Biochemist: What is the target, and what are we putting against it?

Structural biologist: It is the dihydrolipoyllysine-residue acetyltransferase component of the pyruvate dehydrogenase complex, from Bacillota, possibly just one domain of it. The binder is a nanobody. Every structure and every outcome we discuss is computed; nothing here has been measured.

Biochemist: Here are the two chains, each numbered sequentially from its first residue.
Target: MPKHGLTMREGTVIKWLKKEGEEVKAGEEVVEIFTGKVNIMITAANEGILKKILVNEGCVAEVGTPIGIIEDIN
Starting binder: EVQLLESGGGLVQPGGSLRLSCAASGRTSSIFAIGWFRQAPGKGREFVATINWGSGSTYYGDSVKGRFTISRDNSKNTAYLQMNSLRAEDTAVYYCAAATLISIGGMNENYVDYWGQGTQVTVSS

Computed backbone of the complex, before any changes:
């Protein structure tokens, strides 16, 4: 499994692959981020519902700042 | 509720190694990432490392990059921090941290949802 040991301070949300209200499955790709050098995909760890998008496509977010909410189903 | 229990701290000589564990229990399906922060006496909390629970992607603070490795065992809901080439400046209380909201890259202490109680690591002759 590749490691992402990048030193970055922010990233740009390129595309949300799910819509608010949509179910996500474990391992599913949810959002694509551009880090200034590479694109990375953020995946869901567990099944859930994409409840809220906090940072829209084209917008910049700082490292560690929330960009979305997935609520677990269980 | 998520509970985090750290273990593995202790006294070690410079150049030595320790492995910390963080066992998560409770509503662990809500976890997006688990990570480690540390706090030396008289200092603020410093980001050490994080691992995204879904992707397995890892991010490290600059002061530990190349020496520390974070990993996970999802079957045990446990994250591990392997600390090699320890130095006196690594002396601190190490706190396990869990974030439930999606974020980019490392972990920001202001958005940690759950903290462990901490485990002391002391690097001394």

Biochemist: What does the site look like?

Structural biologist: On the target, Trp16, Val30, Ile33, Ile42 and Ile70 offer a greasy surface on strands. Around it run loops containing Asn46, Gly64, Thr65 and Pro66, and two acids, Glu62 and Asp72, add negative charge. The binder meets this mostly with CDR3, helped by CDR1 and CDR2.

Biochemist: Start with I104N. Binder Ile104, in CDR3, sits against target Met8, Gly11, Ile33 and Ile67, and its backbone hydrogen-bonds with the backbone of Gly64. Is the swap likely to make the binder stickier?

Structural biologist: No, it is predicted to be much less sticky, so the starting design remains the incumbent. The model settles on no clear pose for Asn104. Probably a polar side chain suits this greasy pocket poorly.

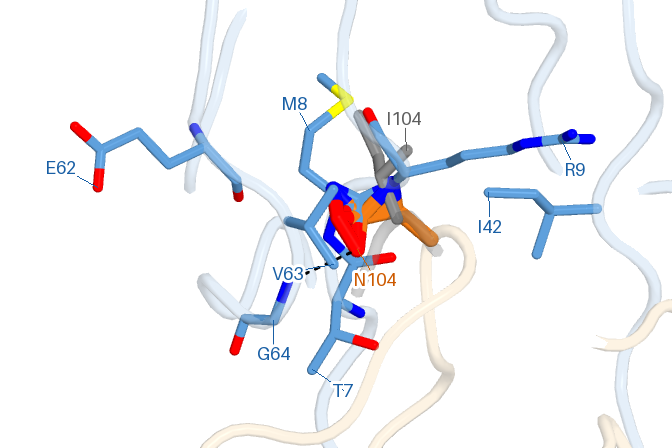
Close-up of I104N, with the old side chain gray, the new one orange and target residues, including Met8, Ile42 and Gly64, blue. These views use one predicted model apiece and draw its polar contacts as dashes; the text follows the consensus of the predictions, so the two can differ.

Biochemist: And I104S, at the same spot with the same contacts at stake? Is that variant predicted to bind more strongly?

Structural biologist: No, it appears to bind far more weakly, and the incumbent stands. Again no reliable placement emerges. Ser is small as well as polar, so it likely gives up most of the greasy contact.

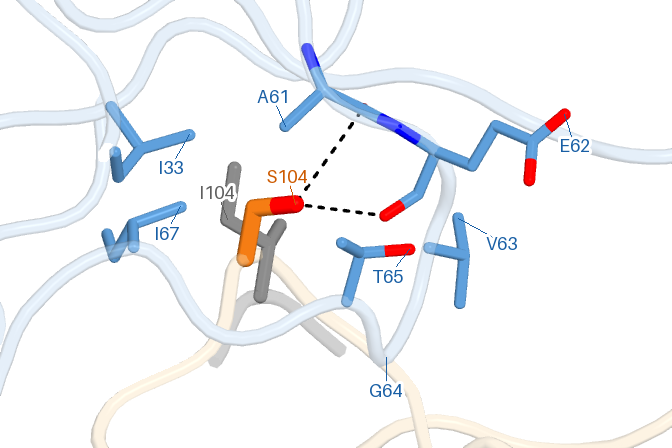
Close-up of I104S, with target residues including Ile33, Gly64 and Ile67.

Biochemist: Next door in CDR3, Ser103 rests against target Gly64. Does S103G leave binding unchanged?

Structural biologist: No, predicted binding goes down sharply, and the swap is dropped. The pose is too uncertain to read new contacts. Gly has no side chain and loosens the backbone, which may cost the loop its shape.

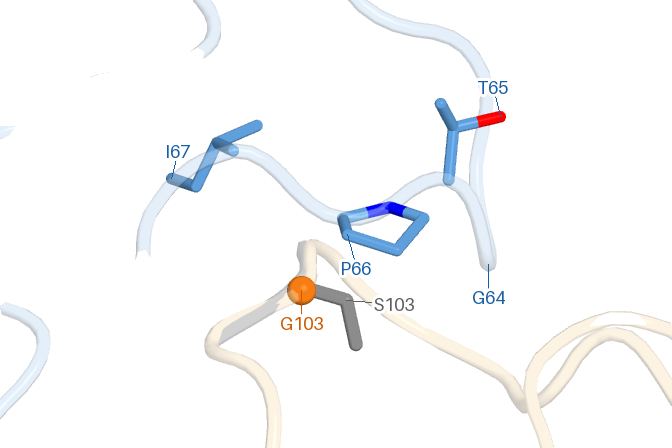
Close-up of S103G, with target residues Gly64, Thr65, Pro66 and Ile67.

Biochemist: Back to Ile104 and its greasy neighbours, this time with a charge. Does binding survive I104D intact?

Structural biologist: No, it weakens greatly in the prediction, and the incumbent is kept. Asp104 has no dependable pose. A negative charge is presumably costly among nonpolar side chains.

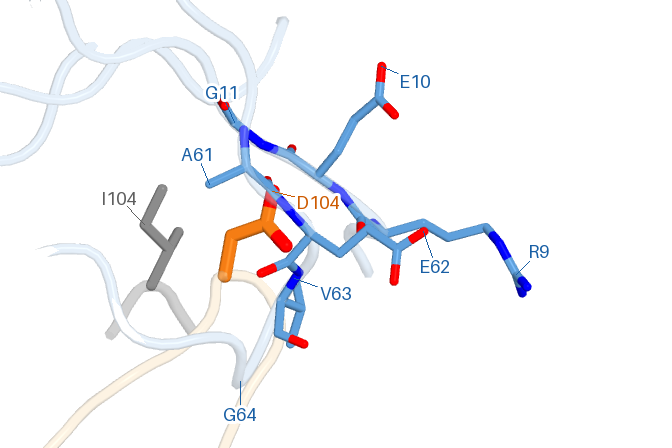
Close-up of I104D, the variant laid onto the earlier design's pose, with target residues including Gly11, Glu62 and Gly64.

Biochemist: Over to CDR2. Gly54 only grazes target Thr43, Ala44 and Ala45. Is G54W likely to make the binder stickier?

Structural biologist: No, likely much less sticky, by prediction, so Gly54 stays. The model can't place Trp54 with confidence. One guess is that so large a side chain doesn't fit where Gly did.

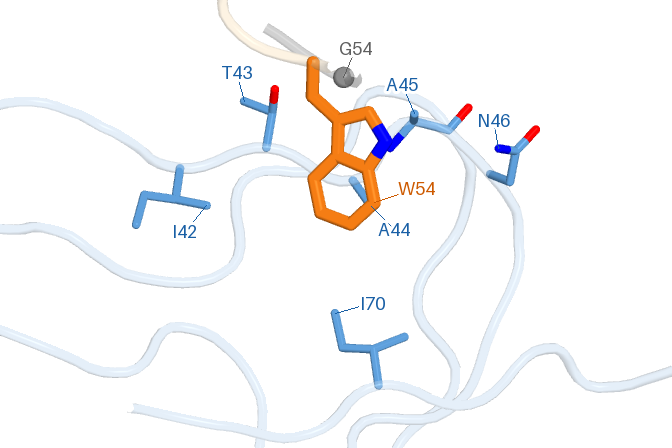
Close-up of G54W, with target residues including Thr43, Ala44 and Ala45.

Biochemist: In CDR3, Asn108 lies against target Gly64. Is the N108T variant predicted to bind more strongly?

Structural biologist: No, it appears to bind much more weakly, and the incumbent is unchanged. There is no trustworthy pose for Thr108. Asn and Thr are both modest, polar side chains, and the contacts don't explain so large a drop.

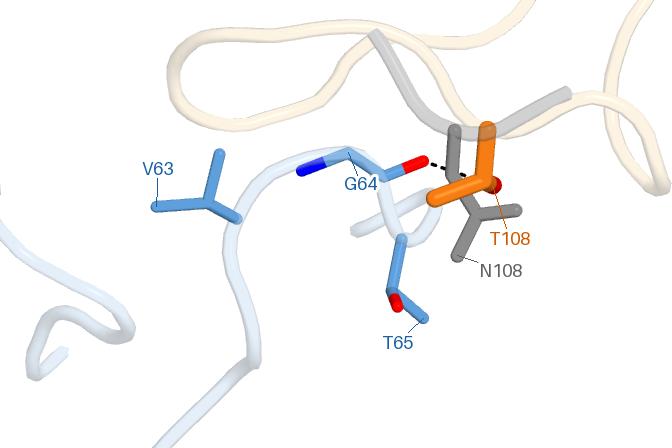
Close-up of N108T, with target residues Val63, Gly64 and Thr65.

Biochemist: Ile102, also in CDR3, touches target Trp16, Ile42, Ile67, Gly68 and Ile70, and pairs backbone to backbone with Ile67 and Gly68. Does I102S leave binding unchanged?

Structural biologist: No, predicted binding falls steeply, and Ile102 is retained. Ser102 gets no firm pose. It is likely too small and polar to replace a greasy side chain here.

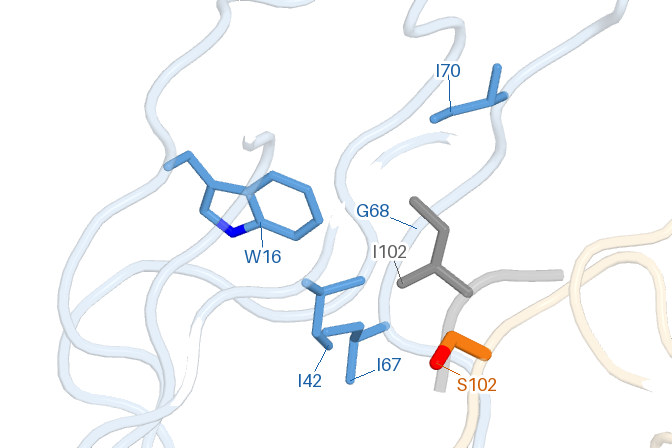
Close-up of I102S, the variant laid onto the earlier design's pose, with target residues including Trp16, Ile42 and Ile70.

Biochemist: Arg27, in CDR1, forms a salt bridge with target Asp72. Does binding survive R27Q intact?

Structural biologist: No, it weakens in the prediction, though less severely than in the variants so far. The incumbent holds. Gln27 isn't confidently placed, but it carries no charge, so the salt bridge can't form.

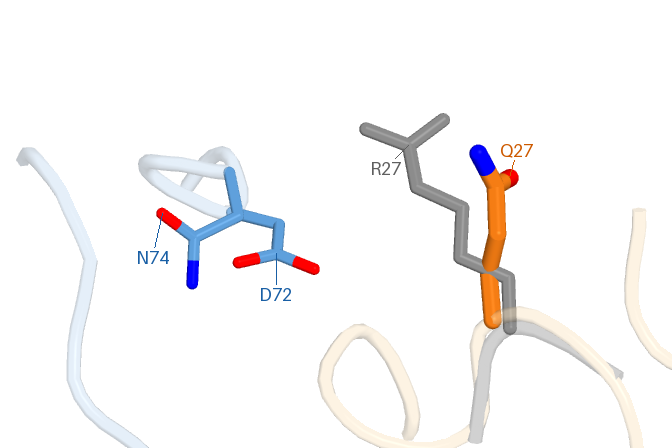
Close-up of R27Q, with target residues Asp72 and Asn74.

Biochemist: Phe32, in CDR1 too, sits against target Ile42. Is F32L likely to make the binder stickier?

Structural biologist: No, it is expected to be far less sticky, and Phe32 remains. No sure pose comes out for Leu32. Both residues are greasy, so the aromatic ring itself may matter here.

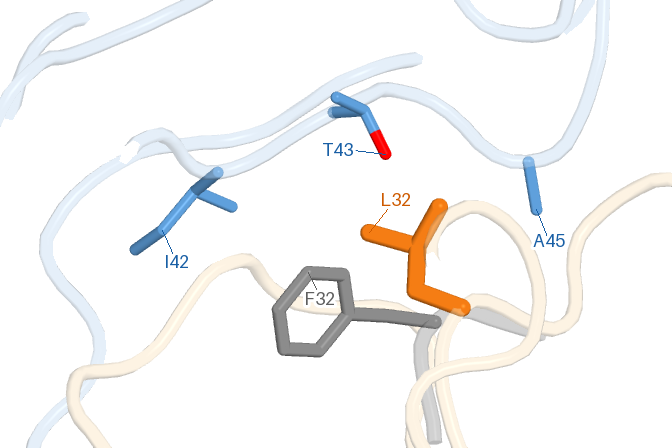
Close-up of F32L, with target residues Ile42, Thr43 and Ala45.

Biochemist: Return to Ile102, with its greasy contacts and backbone pairing. Is the I102L variant predicted to bind more strongly?

Structural biologist: Yes, it appears to bind more strongly, and it becomes the incumbent. Leu102 keeps Trp16, Gly68, Ile70 and both backbone pairings, while the side-chain contacts with Ile42 and Ile67 drop out. Leu preserves the greasy character, but the contacts don't show why it does better.

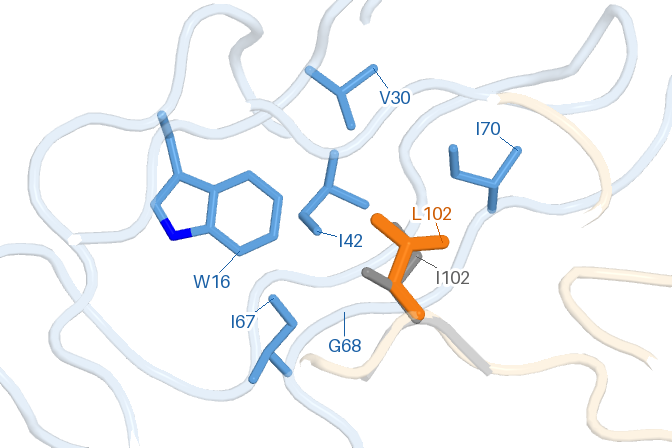
Close-up of I102L, with target residues including Trp16, Ile42, Ile67 and Ile70.

Biochemist: On that new background, take Asn108 again, still against Gly64. Does N108R leave binding unchanged?

Structural biologist: No, predicted binding goes up, and the swap is carried forward. Arg108 still touches Gly64 and adds a salt bridge with target Glu62. That pairing of opposite charges is the likely source of the gain.

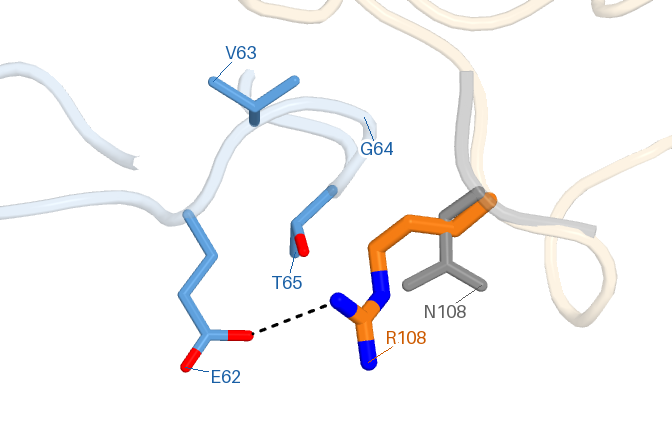
Close-up of N108R, with target residues Glu62, Val63, Gly64 and Thr65.

Biochemist: In CDR2, Ser55 now makes only slight contact with target Thr43. Does binding survive S55A intact?

Structural biologist: Yes, intact: the prediction is about level, so the incumbent keeps Ser55. The backbone of Ala55 hydrogen-bonds to Thr43, and Arg108 gains a hydrogen bond to Thr65, yet neither shifts the outcome. The Ser hydroxyl is probably not contributing much.

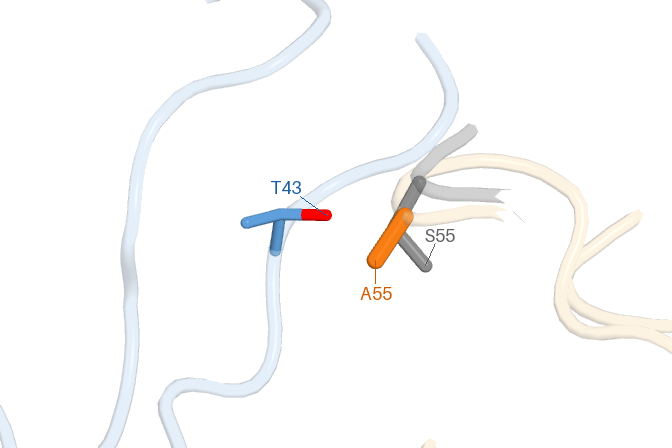
Close-up of S55A, with target residue Thr43.

Biochemist: Leu101, in CDR3, leans on target Pro66 and Ile69. Is L101A likely to make the binder stickier?

Structural biologist: Yes, likely stickier, according to the prediction, and this variant is the new incumbent. Ala101 keeps Pro66 and loses Ile69, while Arg27 gains packing against Asp72. Losing a greasy contact wouldn't suggest a gain, so the contacts leave this one largely unexplained.

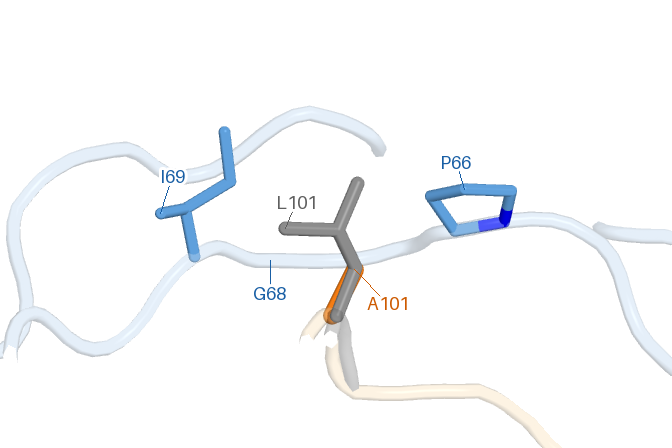
Close-up of L101A, with target residues Pro66, Gly68 and Ile69.

Biochemist: Now Leu102, which touches Trp16, Gly68 and Ile70 and keeps the backbone pairing. Is the L102F variant predicted to bind more strongly?

Structural biologist: No, it appears to bind much more weakly, and Leu102 stays. Phe102 retains the backbone pairing and reaches Val30 and Ile67, but loses Trp16. Elsewhere, Arg27 no longer packs on Asp72, and the backbone of Ile31 loses its hydrogen bond to Asn46. The bulkier ring may fit less well.

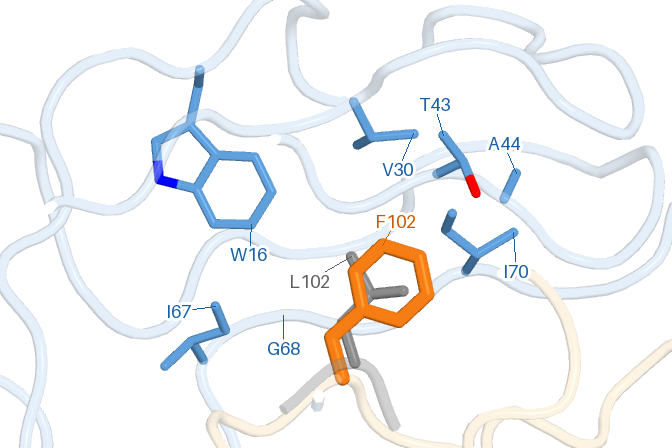
Close-up of L102F, with target residues including Trp16, Val30, Ile67 and Ile70.

Biochemist: S103G deserves a second look on this background, with Ser103 still against Gly64. Does it leave binding unchanged?

Structural biologist: No, predicted binding again goes down by a wide margin, and the incumbent stands. This time there is a pose to read: Gly103 merely skims Ile42, Thr65 and Ile67. The missing side chain probably accounts for the lost Gly64 contact.

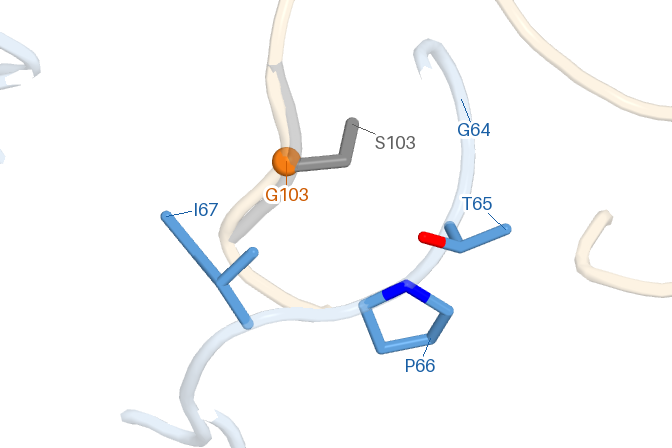
Close-up of S103G on the later incumbent, with target residues Gly64, Thr65, Pro66 and Ile67.

Biochemist: Tyr111, late in CDR3, covers target Thr65 and Pro66. Does binding survive Y111I intact?

Structural biologist: No, it weakens severely in the prediction, so Tyr111 is kept. Ile111 holds Pro66 but not Thr65, which Arg108 now touches instead, and the Ile31 backbone bond to Asn46 is gone. Ile lacks the broad aromatic ring that Tyr lays over this loop, a likely reason.

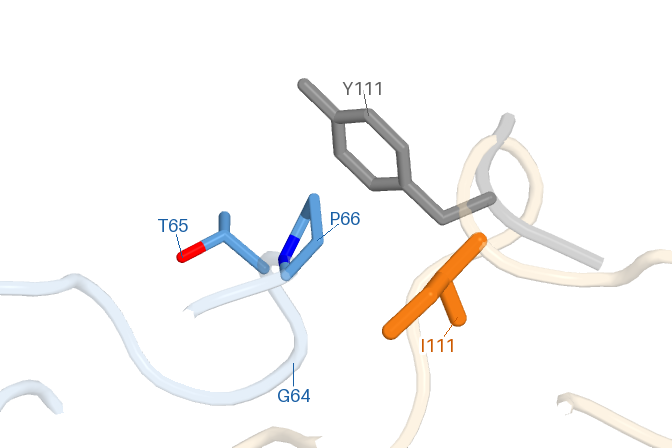
Close-up of Y111I, with target residues Gly64, Thr65 and Pro66.

Biochemist: Arg27 once more, with its salt bridge to Asp72. Is R27Y likely to make the binder stickier?

Structural biologist: No, likely less sticky, a plain predicted loss, and Arg27 remains. Tyr27 still packs on Asp72 and hydrogen-bonds to it, while Ser29 loses its packing on Asn46. A neutral side chain can't replace the salt bridge, which fits the R27Q result.

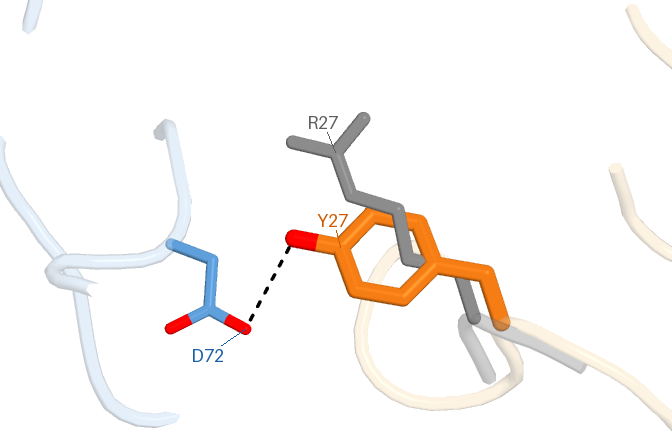
Close-up of R27Y, with target residue Asp72.

Biochemist: Last, L102S, with the Trp16, Gly68 and Ile70 contacts at stake. Is that variant predicted to bind more strongly?

Structural biologist: No, it appears to bind far more weakly, and the incumbent is unchanged. Ser102 finds no settled pose. As with I102S, a small polar side chain likely can't fill this greasy spot.

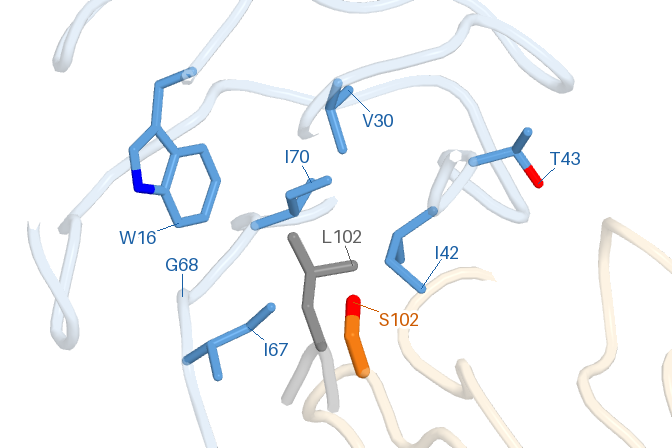
Close-up of L102S, the variant laid onto the earlier design's pose, with target residues including Trp16, Ile42 and Ile70.

Biochemist: So which design finishes as the overall best?

Structural biologist: The one carrying I102L + N108R + L101A, predicted to bind far more strongly than the starting design.
Final binder: EVQLLESGGGLVQPGGSLRLSCAASGRTSSIFAIGWFRQAPGKGREFVATINWGSGSTYYGDSVKGRFTISRDNSKNTAYLQMNSLRAEDTAVYYCAAATALSIGGMRENYVDYWGQGTQVTVSS

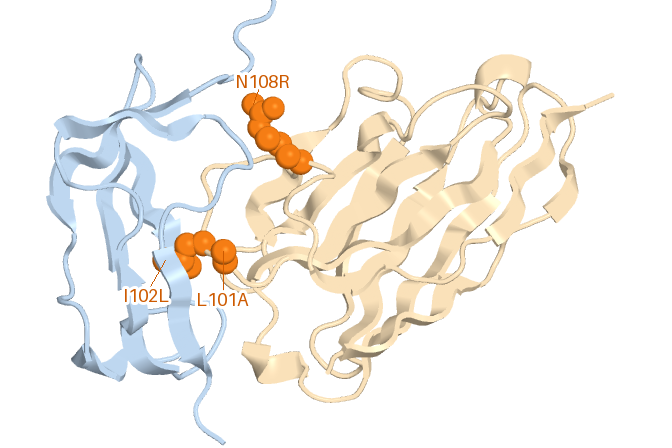
The whole final complex, target pale blue and binder pale orange, with the side chains that differ from the start as orange spheres.

Biochemist: What, then, does this target want from a binder?

Structural biologist: The predictions favor a greasy CDR3 core. Position 104 wants Ile, since Asn, Ser and Asp all fail there. Position 102 wants a greasy side chain of the right shape: Leu beats Ile, while Phe and Ser lose badly. Around that core, keep Ser at 103 rather than Gly, and the aromatics Phe32 and Tyr111 rather than Leu or Ile.

Charge matters at the edges. Arg27 faces Asp72, and neither Gln nor Tyr makes up for it. Arg108 faces Glu62 and is favored over Asn, whereas Thr did poorly in the starting background. Ala at 101 is favored over Leu, for reasons the contacts don't settle, and it was tried only after the swaps at 102 and 108. In CDR2, position 55 accepts Ser or Ala, but Trp at 54 is best avoided. Above all, the predictions advise against putting polar or charged side chains into the greasy centre.